# Side-chain swaps in a minibinder for a bacterial PIN domain protein

The target is a bacterial PIN domain-containing protein, possibly just one domain of it. Its site spans helices and loops, mixing hydrophobic side chains with acidic and basic ones.

Target sequence: MDYVTDTHSLVWYFTDDSRLSSNALNAFQTSETEGTVFVPAVVLAEIMFIARKGRITLSFDDTLKRIEESDNFEIAPLNAEILRTADKIEAELEMHDRIIVATALHYEASLITKDDILLKSGIVQTVW

Starting minibinder, 84 residues: QTAGERVVEILFEDFGIENADPEYYQAFVDAVAEYDEAKNAGASEDELVEKRQAALDAFRALLEKEGLFSPFIVFDLKWLLLDQ

In silico complex, binder last:
Amino acid sequence: MDYVTDTHSLVWYFTDDSRLSSNALNAFQTSETEGTVFVPAVVLAEIMFIARKGRITLSFDDTLKRIEESDNFEIAPLNAEILRTADKIEAELEMHDRIIVATALHYEASLITKDDILLKSGIVQTVW
Amino acid sequence: QTAGERVVEILFEDFGIENADPEYYQAFVDAVAEYDEAKNAGASEDELVEKRQAALDAFRALLEKEGLFSPFIVFDLKWLLLDQ
């Protein structure tokens, strides 16, 4: 099964943070044998932003290194196909959430997220 | 200092929102305080979702009023509220 991660989930996974749910942790761990966790480019941009503001101890370079060191991660580029999908979403979503959901739709993946708006949206399957 | 007061202080220092329209600024501060109080009181998940969204909506309105809107700045509040 393939997954898409949001920013909170990825940071909590990489920092071994207990705020990551057991189901989210299981999704990251089982992807090493069956499928991929896609990391949307916008998630990397968000990590870069909050790392520069000192919100987290994980650096952008450390994030990229961890992705490269794990065979189950793939960076999902932001391209016209994903943006076309994002544009068709009828729900009112903030821009970055819209792109994350569109990425999950594009790859036919379940979204790992604690975000209650996304959990309740019904637009894509979610894991938490 | 409460966790909510700390969140507002962090955003004020980083984005200079102190000089924002007083009504929008106060609405934002109040919404964060209500979320923080509900969280500390053990409110239901549904109530926390509503109050968190209210704080995000108030922040977006403040940023739009001041010509400062950015999805990254709104995400920063979302990060801070969920991280705490």

The structures and binding effects here are computed rather than measured, so they may be mistaken. Each candidate alters the working design, the best binder so far, and its swaps carry forward only if it does better. Swapped residues always belong to the binder.

## What does proline in place of Leu80 do?

The model finds binding much less likely. Leu80 only grazes target Arg55, so the probable cause is proline disrupting the binder's fourth helix.

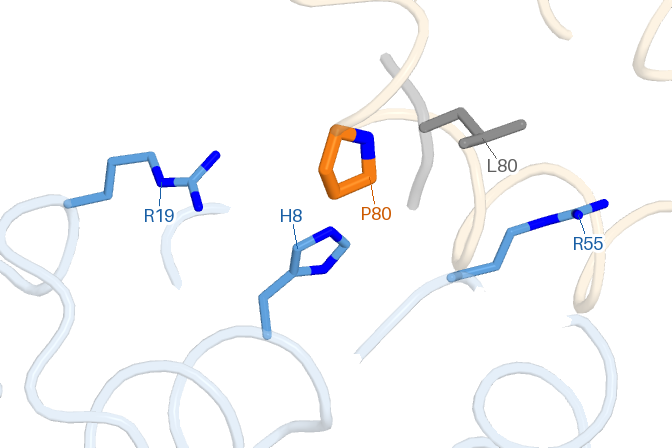
Proline (orange) in place of Leu80 (gray), laid onto the earlier pose, with target His8, Arg19 and Arg55 (blue). Each close-up shows one of several predicted models, with close polar atoms joined by dashes; the text goes by what most predictions agree on, which may be fewer bonds.

## How does arginine in place of Pro71 fare?

This candidate is far less likely to bind, by the model. Pro71 rests against target His96, where a long, charged side chain may fit poorly; no reliable pose emerges to check.

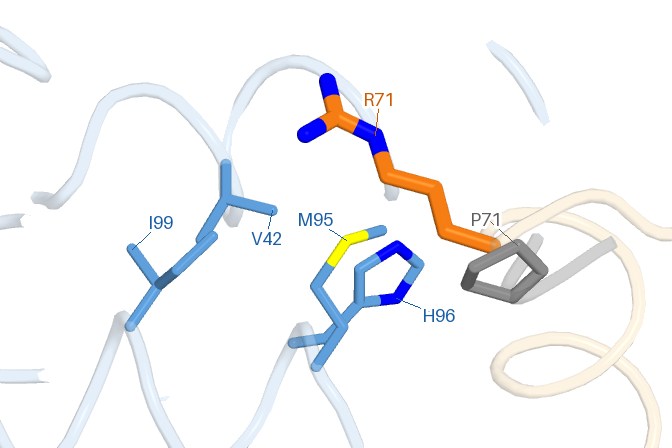
Arginine in place of Pro71, with target Met95 and His96.

## What about proline in place of Arg60 and isoleucine in place of Phe75?

The predicted chance of binding falls sharply, leaving no dependable pose. Arg60 pairs with target Glu94, while Phe75 nestles among target Thr7, His8, Glu46 and Ile50. A disrupted helix, a missing ring or both could be responsible.

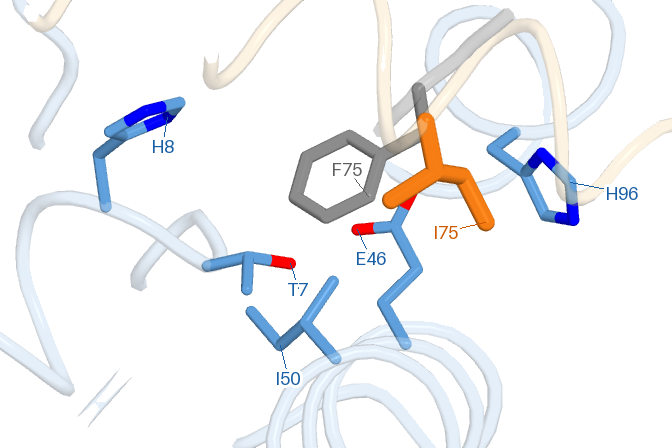
Isoleucine in place of Phe75, with target Thr7, His8, Glu46 and Ile50.

## What follows histidine in place of Val49 and isoleucine in place of Asp83?

Binding becomes much less likely in the model, which cannot place the binder confidently. Val49 sits against target Asp116, and Asp83 forms a salt bridge with target Arg19. Crowding and lost charge are both plausible causes.

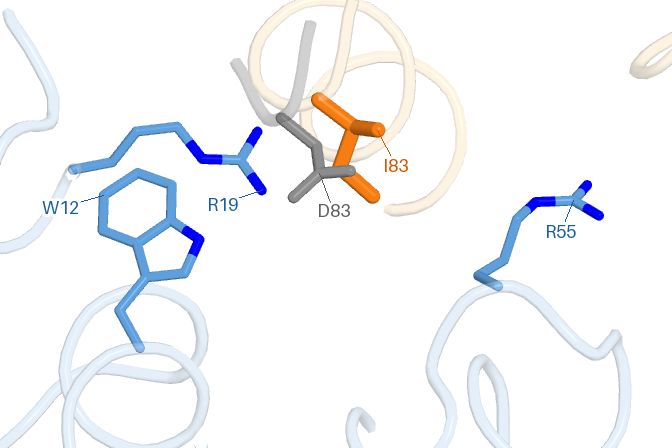
Isoleucine in place of Asp83, with target Trp12, Arg19 and Arg55.

## What does leucine in place of Phe75 do?

By the model, it is far less likely to bind, and its pose is uncertain. Leucine is hydrophobic too, so the surface around target Thr7, Glu46 and Ile50 appears to need phenylalanine's size or flat shape.

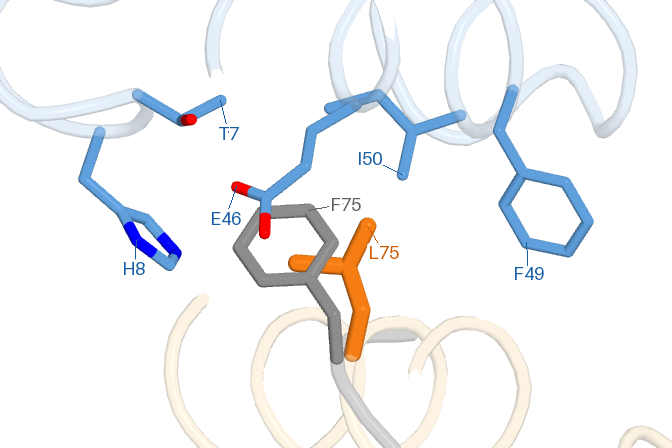
Leucine in place of Phe75, with target Thr7, Glu46 and Ile50.

## How do glutamate in place of Asp14 and glutamine in place of Arg52 fare?

The pair makes binding much less likely, the model predicts. Glu14 keeps the salt bridge to target Arg55 and adds one to target Lys53. Position 52 trades its bridge to target Asp116 for a hydrogen bond to target Asp115 and contact with target Ile117. That lost bridge may matter, but the contacts do not clearly explain the drop.

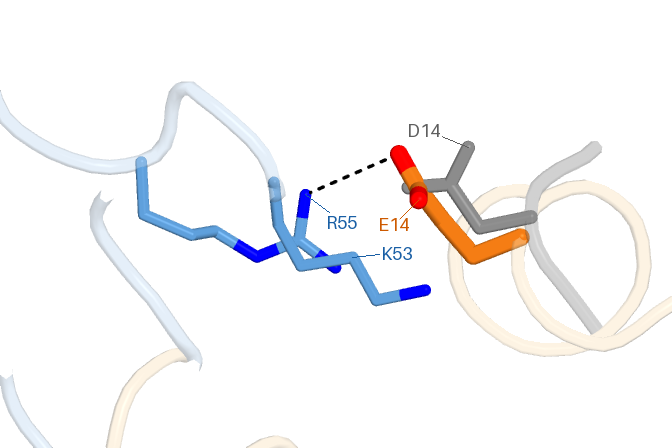
Glutamate in place of Asp14, with target Lys53 and Arg55.

## What about leucine in place of Asp14?

The modelled odds of binding drop steeply, with no trustworthy pose. Leucine cannot form aspartate's salt bridge to target Arg55, which may contribute.

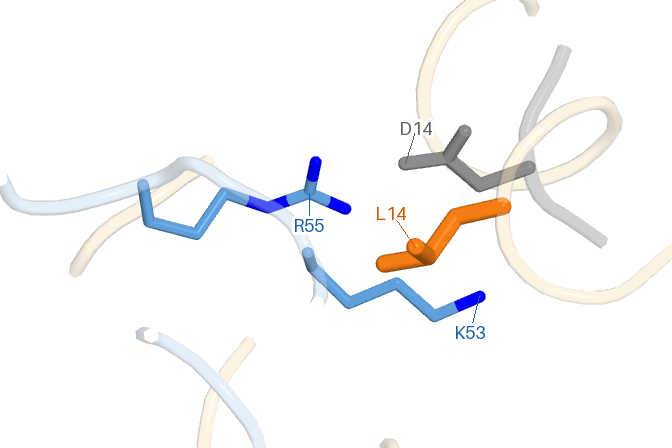
Leucine in place of Asp14, laid onto the earlier pose, with target Lys53 and Arg55.

## What does alanine in place of Val49 do?

This candidate is less likely to bind, by the model. Alanine still touches target Asp116, but binder Arg52 loses its salt bridge to that residue, and binder Asp46 brings a like charge near it. The smaller side chain may let the third helix settle differently.

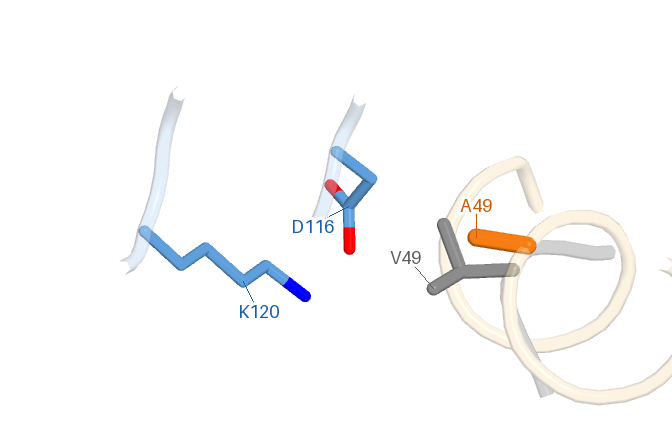
Alanine in place of Val49, with target Asp116 and Lys120.

## How does glutamate in place of Lys78 fare?

The model rates binding far less likely and finds no convincing pose. Lys78 forms salt bridges with target Asp97 and Asp115, so reversing its charge probably turns attraction into repulsion.

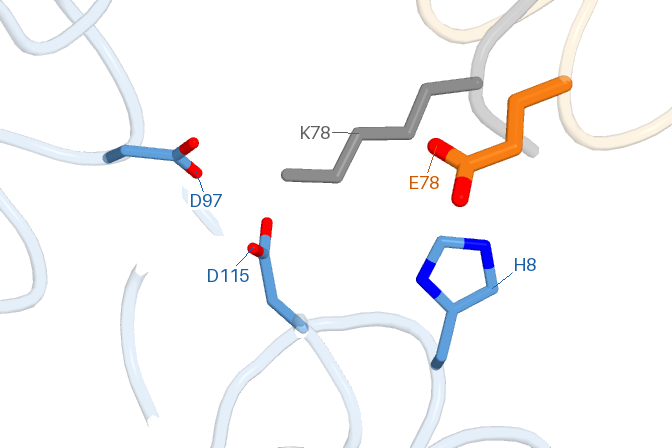
Glutamate in place of Lys78, with target His8, Asp97 and Asp115.

## What about tyrosine in place of Phe15?

Binding is more likely, by the model, and Tyr15 joins the working design. Both rings lie against target Phe49 and Lys53. The hydroxyl may suit this partly polar spot, though the unchanged contacts do not explain the gain.

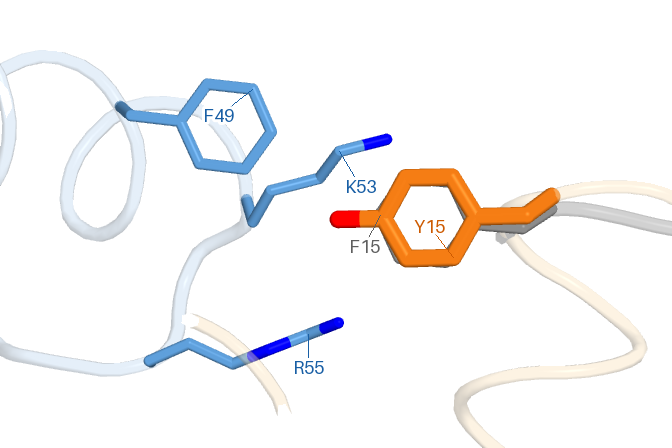
Tyrosine in place of Phe15, with target Phe49 and Lys53.

## What follows proline in place of Asp46 and leucine in place of Asp83?

The predicted likelihood of binding falls. Position 46 loses its salt bridge to target Lys120, and position 83 loses its bridge to target Arg19, keeping a backbone hydrogen bond. Either loss could matter.

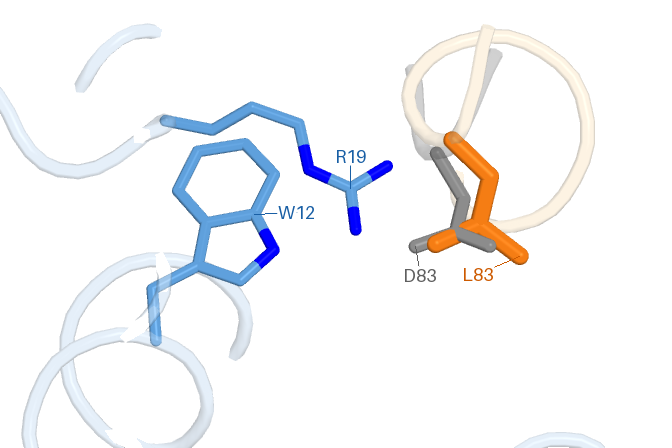
Leucine in place of Asp83, with target Trp12 and Arg19.

## How do glutamines in place of Pro71 and Asp76 fare?

This candidate is much less likely to bind in the model, and has no reliable pose. Pro71 meets target Met95 and His96, while Asp76 touches target Phe49 and pairs with target Arg55. The effects of altered packing and lost charge cannot be separated.

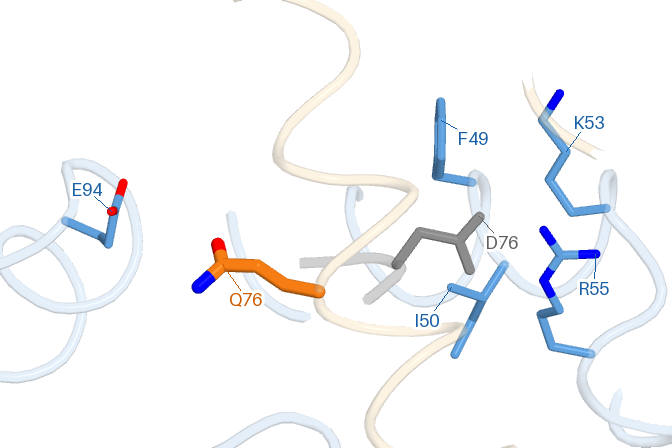
Glutamine in place of Asp76, laid onto the earlier pose, with target Phe49 and Arg55.

## What does histidine in place of Val74 do?

It makes binding less likely, by the model. Valine merely brushes target Glu94, whereas histidine presses against it and forms a hydrogen bond. But the binder shifts, and its Tyr15 leaves target Phe49 and Lys53. The local gain seems to cost more elsewhere.

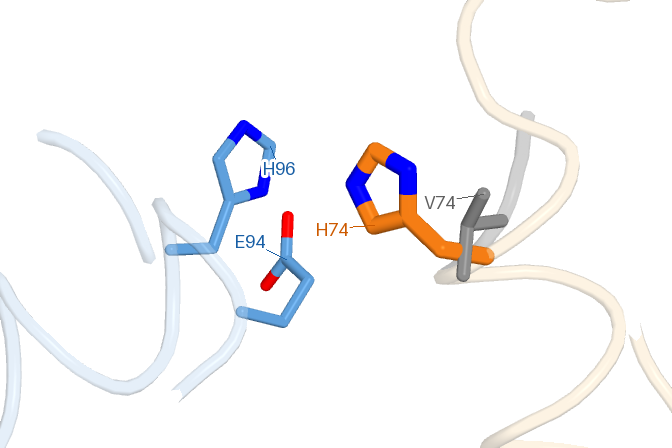
Histidine in place of Val74, with target Glu94 and His96.

## What about isoleucine in place of Glu45 and lysine in place of Asp57?

The model finds binding far more likely, and both swaps enter the working design. Glu45 holds a negative charge near target Asp116; Ile45 packs there instead, plausibly relieving repulsion. Binder Arg52 also gains a salt bridge to target Asp115. Position 57 has no lasting target contact before or after, but neither swap is tested alone.

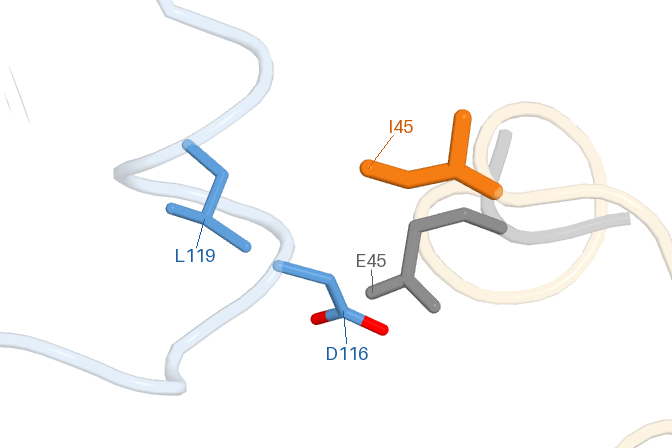
Isoleucine in place of Glu45, the old binder laid onto the new pose, with target Asp116 and Leu119.

## How does alanine in place of Val49 fare beside Ile45?

Again the candidate is less likely to bind, by the model. Valine now reaches target Asp116, Ile117 and Lys120, while alanine keeps only the first. Binder Asp46 also loses its bridge to target Lys120, suggesting a looser fit.

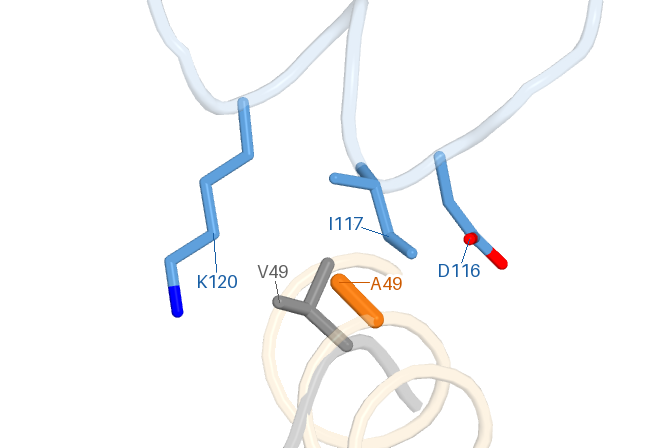
Alanine in place of Val49, with target Asp116, Ile117 and Lys120.

## What follows aspartate in place of Ile10 and tryptophan in place of Leu80?

Predicted chances of binding plunge. Position 10 skims target Arg55 either way, but Leu80 now rests on that arginine, and tryptophan loses the contact. Charge at position 10 might also unsettle the binder's fold.

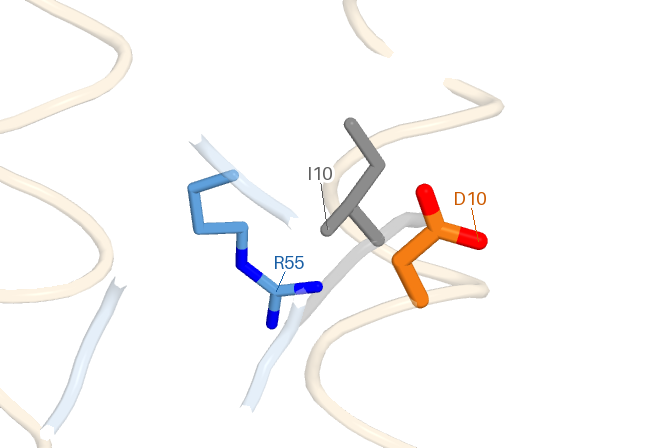
Aspartate in place of Ile10, with target Arg55.

## What about alanine in place of Val49 and serine in place of Asp83?

This pair is more likely to bind, by the model, and the working design takes both. Ser83 gives up the salt bridge to target Arg19, keeps the backbone hydrogen bond and adds a hydrogen bond to target His8. Here alanine retains valine's contacts. Since alanine alone does worse on the same design, serine probably drives the gain, at least in this pairing.

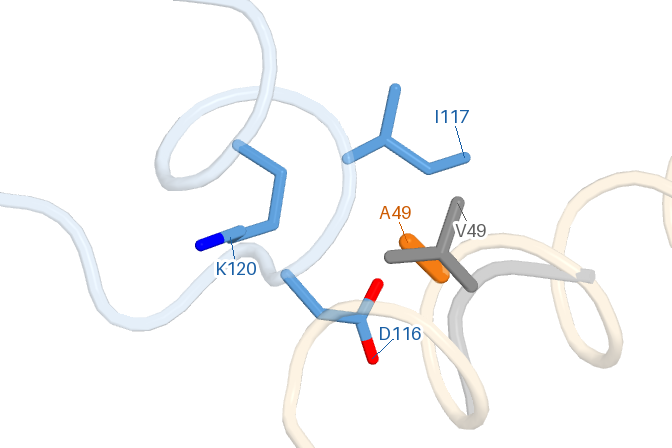
Alanine in place of Val49, with target Asp116, Ile117 and Lys120.

## How do leucine in place of Arg52 and tyrosine in place of Glu66 fare?

The model finds binding about as likely as before, so neither is kept. Leu52 still touches target Ile117 but loses the bridges to target Asp115 and Asp116; position 66 has no steady partner either way. New hydrogen bonds elsewhere, to target Glu92 and His8, may compensate.

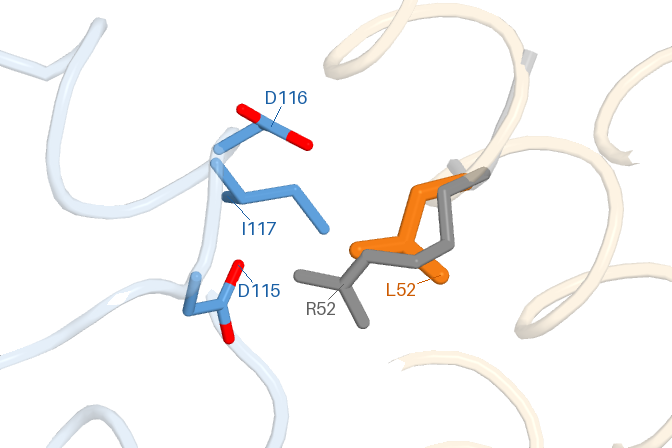
Leucine in place of Arg52, with target Asp115, Asp116 and Ile117.

## What follows isoleucine in place of Asp46 and serine in place of Phe72?

Binding is predicted to be less likely. Phe72 covers target Ala45, Glu46, Phe49 and His96, of which serine reaches only Phe49. Position 46 nearly loses contact with target Lys120. Thinner packing at either spot could explain the decline.

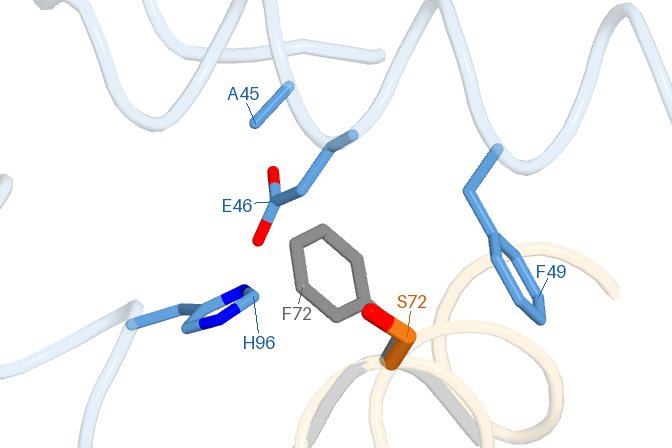
Serine in place of Phe72, with target Ala45, Glu46, Phe49 and His96.

## The resulting design

The best design carries Tyr15, Ile45, Ala49, Lys57 and Ser83. By the model, it is far more likely to bind than the starting binder, and its predicted interface is confident.

Final sequence: QTAGERVVEILFEDYGIENADPEYYQAFVDAVAEYDEAKNAGASIDELAEKRQAALKAFRALLEKEGLFSPFIVFDLKWLLLSQ

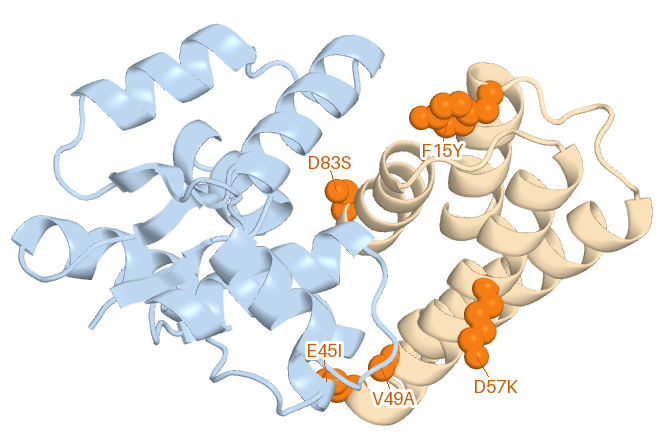
The final complex, with the target pale blue, the binder pale orange and side chains that differ from the start as orange spheres.

## What this target wants

The predictions favor an aromatic face on the binder's fourth helix: Phe72, Phe75 and the untested Trp79, spread over target Phe49, Ile50 and their neighbors. Around it, they favor complementary charges, with binder Lys78 facing target Asp97 and Asp115, and binder Asp14 and Asp76 facing target Arg55. Tyrosine suits binder position 15.

On the binder's third helix, they favor uncharged Ile45 beside target Asp116, together with Lys57, which ends up paired with target Glu92. Small Ala49 is favored only alongside the binder's hydrogen-bonding Ser83, and the salt bridges of binder Arg52 appear replaceable in that setting.

The predictions argue against aliphatic replacements for binder Phe75, an acid at position 78, leucine at 14, proline at 80, arginine at 71, and histidine at 74, whose new contact comes with a shifted pose.